# An antibody Fv against a RelE/StbE family toxin

The target is a type II toxin-antitoxin system mRNA interferase toxin of the RelE/StbE family, from an Acidobacteriota bacterium.

Target (residues cited without a prefix): MEVRWLKRALANLEAEAEYISRDSHAAAQRVVLAIERAVQLLASHPAMGRPGRIEGTRELVVMRTPYIIPYRVREDKVEVLRVFHTEVAAKSVRQNEK

Starting Fv (heavy chain H: and light chain L:, each numbered sequentially): VH: QVQLQESGPGLVKPSETLSLTCTVSGFPVSPLTLHWVRQAPGKGLEWLGVIRLQNIKEYNTPFTSRLTISVDTSKNQFSLKLSSVTAADTAVYYCARTFNFAFDHWGQGTLVTVSS VL: EIVLTQSPDFQSVTPKEKVTITCRASQSVDDELHWYQQKPDQSPKLLIKHASTLQSGIPSRFSGSGSGTDFTLTINSLEAEDAATYYCQQSESELFTFGQGTKLEIK

All structures and effects on binding described here are computational predictions, not measurements.

## Round 1: H:F99N

With H:F99N, binding is expected to decrease relative to the starting design, the first reference. In CDR-H3, the phenylalanine lies against E14, A15 and E18 on a target helix, whereas asparagine only grazes E14. H:P28 also loses contact with Q29. The ring probably covers the alanine and the glutamates' nonpolar stems better than a small amide can.

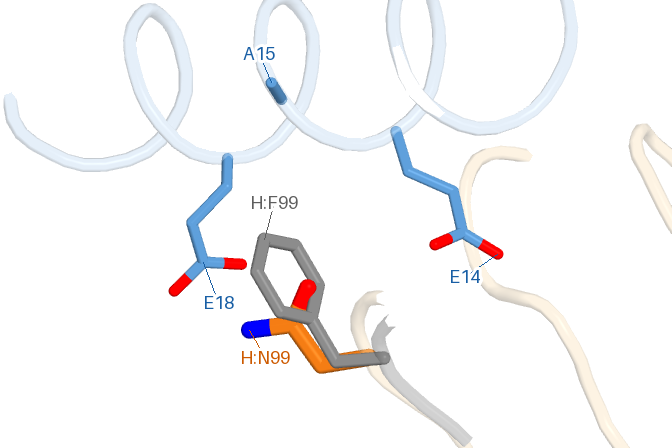
H:F99N beside E14, A15 and E18, with the old side chain gray, the new one orange and target residues blue. Here and below, any dashes link polar atoms that lie close in one sampled model; the text follows the consensus of the predictions, so the two can differ.

## Round 2: H:L53Y

The predicted effect of H:L53Y on binding is roughly neutral. This CDR-H2 leucine touches W5 and L13. Tyrosine rests against L13, E14 and V32 and hydrogen-bonds to the backbone of L10 and E14, while H:S30 gains a hydrogen bond to Q29. These gains may only offset the lost W5 contact and the cost of accommodating a larger, more polar group. Leucine stays.

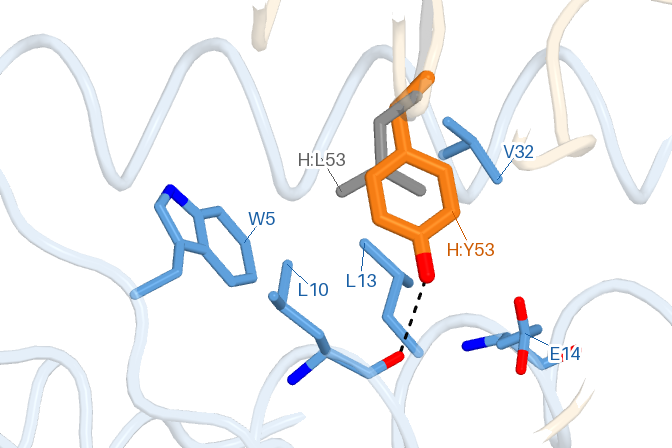
H:L53Y among W5, L10, L13, E14 and V32.

## Round 3: H:N55G

If H:N55G is introduced, the computed verdict is a large impairment. The CDR-H2 asparagine lies against E36 and hydrogen-bonds to it. The glycine variant cannot be placed reliably on the target, so its contacts are unknown, but the bond may help anchor this reference's pose. The change is dropped.

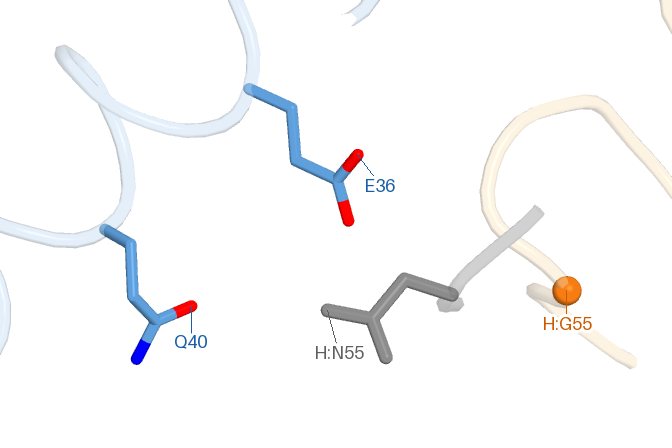
H:N55G with E36 and Q40.

## Round 4: H:R52I

Modelled binding for H:R52I is likely worse than that of the reference. Arginine and isoleucine both meet L10 from CDR-H2, so the contacts do not explain the loss. Arginine's reach or positive charge may matter, and it is retained.

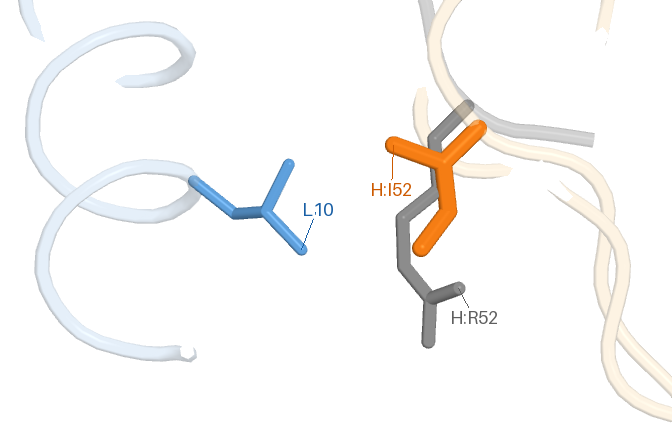
H:R52I beside L10.

## Round 5: H:Q54L

Given H:Q54L, the model expects improved binding. The CDR-H2 glutamine only brushes the target's L33, whereas leucine settles against W5, L13 and E36 as the pose shifts. A nonpolar side chain plausibly suits this largely hydrophobic patch better than an amide.

Elsewhere, H:T33 gains a backbone hydrogen bond to E14, H:L53 trades W5 for E14, and H:I56 reaches L10. H:P28 leaves Q29, and H:N55 loses its hydrogen bond to E36. The variant becomes the reference.

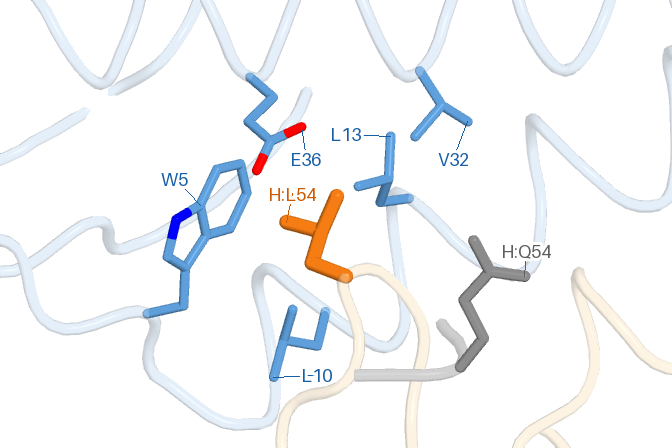
H:Q54L among W5, L10, L13, V32 and E36, with the old binder laid onto the new pose.

## Round 6: H:T98K

With H:T98K, binding is expected to stay about level with the reference. The CDR-H3 threonine scarcely reaches E14, while lysine forms a salt bridge with E18. The pose shifts, bringing H:P31 against A28 and Q29 and giving H:S30 a backbone hydrogen bond to Q29. However, H:F27 leaves E18 and S21, and H:T33 loses its backbone bond to E14. Gains and losses appear to cancel, and threonine stays.

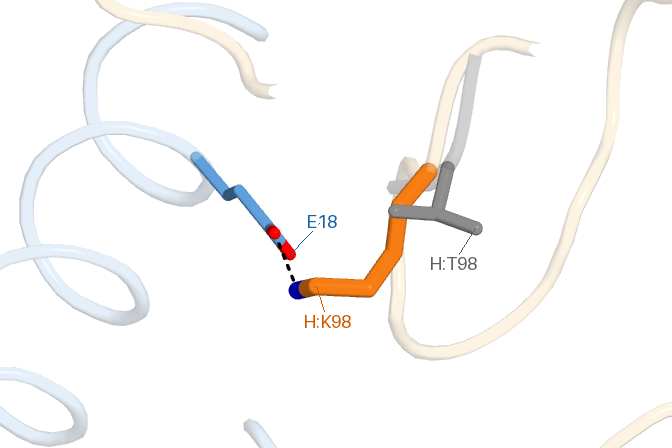
H:T98K beside E18, with the old binder superposed on the new pose.

## Round 7: H:P31L

The predicted effect of H:P31L is an improvement. In CDR-H1, proline touches A17, and leucine keeps that contact while extending to A28, Q29 and V32. The longer hydrophobic side chain seems to fill the space between these helical residues more fully. H:F27 also gains contact with H25, H:P28 with Q29 and H:F99 with E14, although H:T33 gives up its backbone bond to E14. The change joins H:Q54L in the reference.

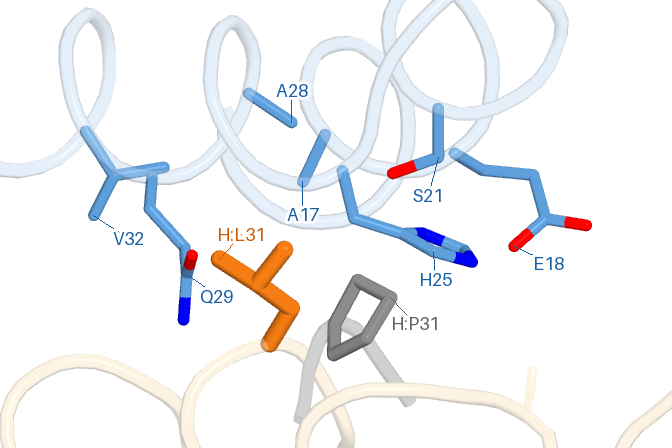
H:P31L with nearby target residues, including A17, A28, Q29 and V32.

## Round 8: L:D30S

If L:D30S is introduced, the computed verdict is essentially no change. Neither residue makes a lasting contact with the target from this CDR-L1 position, which probably explains why removing the charge matters little. Aspartate stays.

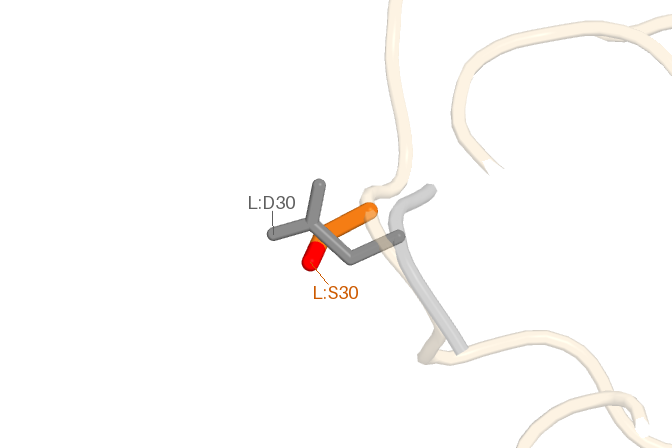
L:D30S, with no target residue close enough to be drawn.

## Round 9: H:L54I

Modelled binding for H:L54I is likely about equal to that of the reference. Both isomers lie against W5, L13 and E36, and elsewhere L:E32 gains a packing contact with K7. The patch appears indifferent to where the side chain branches, and the reference stands.

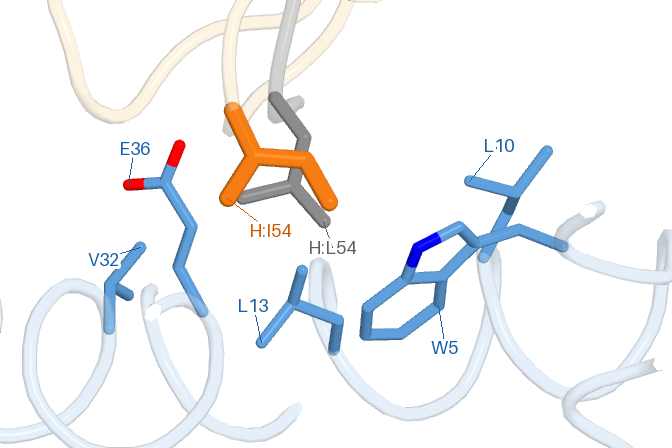
H:L54I among W5, L10, L13, V32 and E36.

## Round 10: H:L54A

Given H:L54A, the model expects improved binding. Alanine keeps the contact with E36 but gives up W5 and L13. The neighbouring H:L53 gains V32, while H:R97 loses a salt bridge with E18.

The contacts alone do not explain the gain. Taken together, glutamine, leucine, isoleucine and alanine suggest that this position favors nonpolar character without needing bulk, perhaps because a small residue lets the loop settle. Alanine is carried forward with H:P31L.

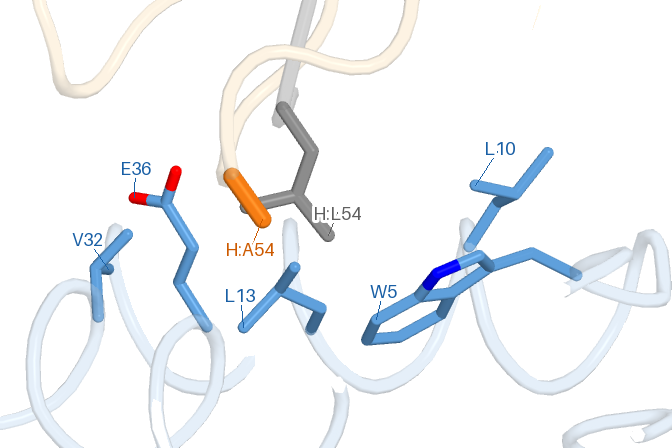
H:L54A among W5, L10, L13, V32 and E36.

## Round 11: L:S91Y

With L:S91Y, binding is expected to remain near that of the reference. The backbone hydrogen bond from this CDR-L3 position to K7 survives, and the ring adds packing against the lysine. The salt bridge with K7 passes from L:E32 to L:E92, apparently an even exchange. Serine is retained.

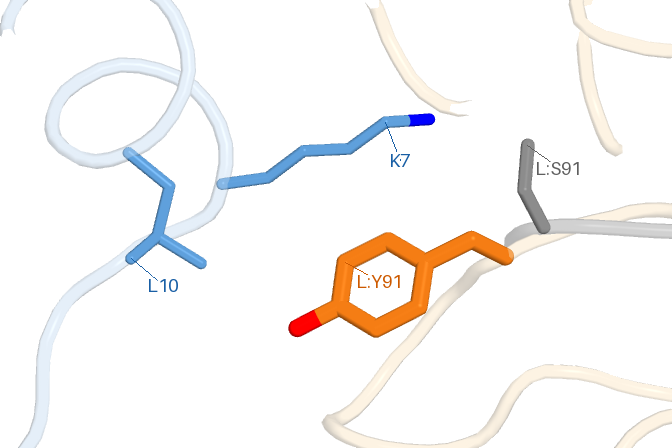
L:S91Y beside K7 and L10.

## Round 12: H:L53Y

Judged against the present reference, the predicted effect of H:L53Y is a reduction in binding. Leucine now already reaches L13, E14 and V32, and tyrosine adds no partner, nor the backbone bonds of round 2. H:T33 loses its hydrogen bond to E14, and H:A54 parts from E36. The ring's bulk seems to go uncompensated here, and leucine stays.

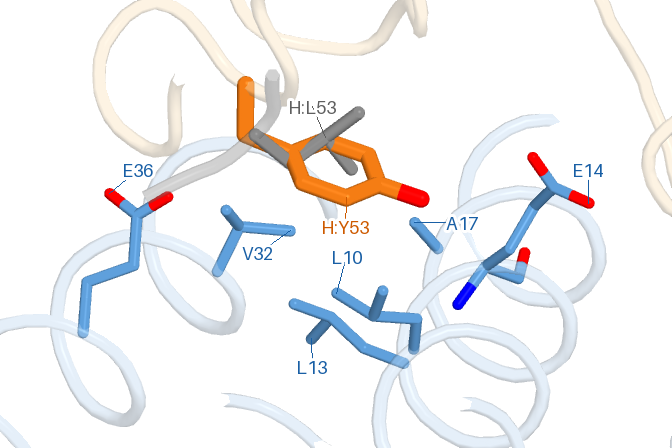
H:L53Y among L10, L13, E14, A17, V32 and E36.

## Round 13: H:N55G

If H:N55G is introduced now, the computed verdict is no appreciable change. Asparagine and glycine both merely skim E36. The hydrogen bond at stake in round 3 disappears in round 5, which probably explains why the same change is tolerated here. The reference stands.

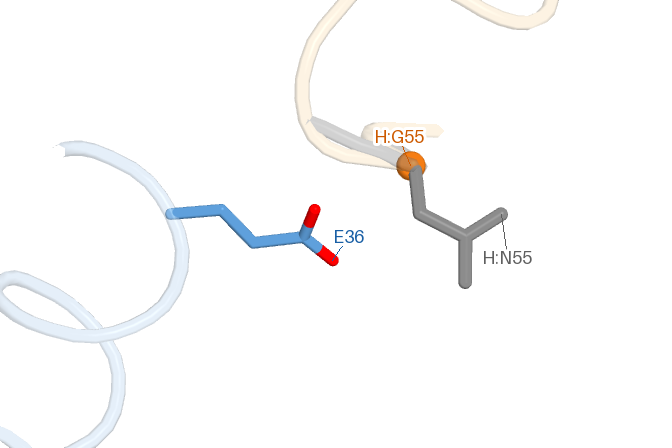
H:N55G beside E36.

## Round 14: H:G26Q

Modelled binding for H:G26Q is likely on a par with the reference. This CDR-H1 position has only marginal contact with H25 either way, so the added amide appears to find no partner. Glycine stays.

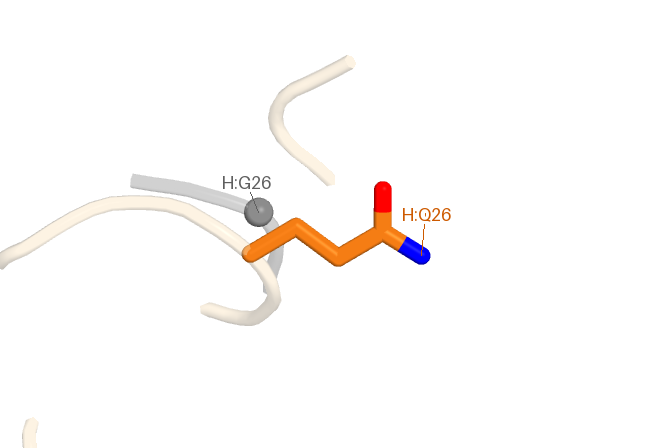
H:G26Q, with no target residue near enough to be shown.

## Round 15: H:R52D

Given H:R52D, the model expects diminished binding. Aspartate still touches L10, but H:L53 loses V32 and H:A54 moves from E36 to W5. A hydrogen bond from H:N55 to E36 and a salt bridge from L:E92 to K7 do not make up the difference. As with isoleucine, the inference is that arginine's length or charge contributes beyond simple contact with L10. It is retained.

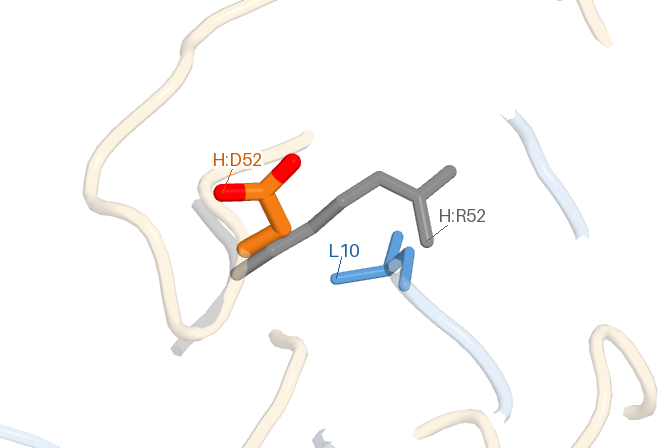
H:R52D beside L10.

## Round 16: H:F27M

With H:F27M, binding is expected to hold roughly level. Both side chains rest on S21 and H25 from CDR-H1, suggesting that a sizeable nonpolar group suffices, aromatic or otherwise. Phenylalanine stays.

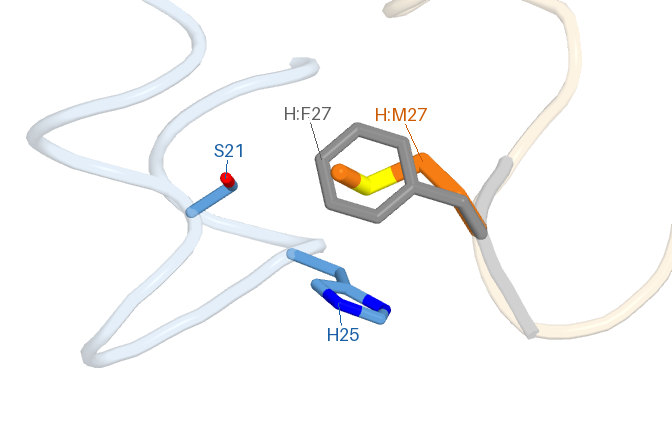
H:F27M beside S21 and H25.

## Round 17: H:S30Q

The predicted effect of H:S30Q is about neutral. The CDR-H1 serine hydrogen-bonds to Q29, whereas glutamine lies against it without that bond. The two interactions may be of similar worth, since surface hydrogen bonds compete with water. Serine is retained.

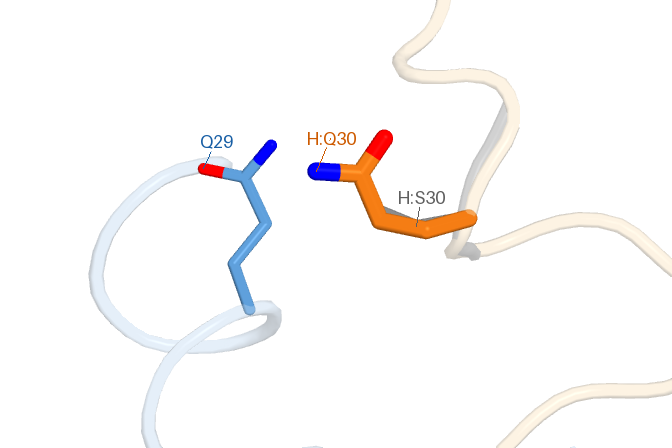
H:S30Q beside Q29.

## What the target wants from a binder

The best design is that of round 10, which differs from the start by H:P31L/H:Q54A. It is predicted to bind far better than the starting Fv, and its interface is modelled with confidence.

Its sequence: VH: QVQLQESGPGLVKPSETLSLTCTVSGFPVSLLTLHWVRQAPGKGLEWLGVIRLANIKEYNTPFTSRLTISVDTSKNQFSLKLSSVTAADTAVYYCARTFNFAFDHWGQGTLVTVSS VL: EIVLTQSPDFQSVTPKEKVTITCRASQSVDDELHWYQQKPDQSPKLLIKHASTLQSGIPSRFSGSGSGTDFTLTINSLEAEDAATYYCQQSESELFTFGQGTKLEIK

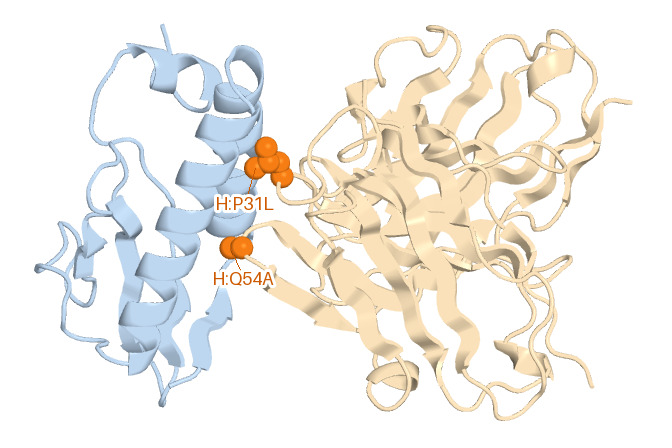
The whole final complex, with the target pale blue, the binder pale orange and the side chains of H:P31L/H:Q54A as orange spheres.

The predictions favor nonpolar side chains laid across the target's helices: H:L31 on A28, Q29 and V32, H:L53 on L13, E14 and V32, and the ring of H:F99 on E14, A15 and E18. At H:54 they favor a nonpolar residue, with the small alanine best of those tried, and at H:52 they favor arginine. H:F27 and H:P28 cover the region around H25, where methionine can replace the phenylalanine, and H:I56 covers W5.

The modelled polar contacts centre on E14, which hydrogen-bonds to H:T33 and the H:N100 backbone, and on K7. That lysine lies against H:F101, forms a salt bridge with L:E32 and hydrogen-bonds to the L:S91 backbone.

The predictions disfavor asparagine at H:99, isoleucine or aspartate at H:52, and tyrosine at H:53 once leucine reaches the same partners. They also argue against removing the H:N55 side chain while it bonds to E36. An added salt bridge or hydrogen bond need not improve predicted binding, so each change is best judged together with what its neighbours gain and lose.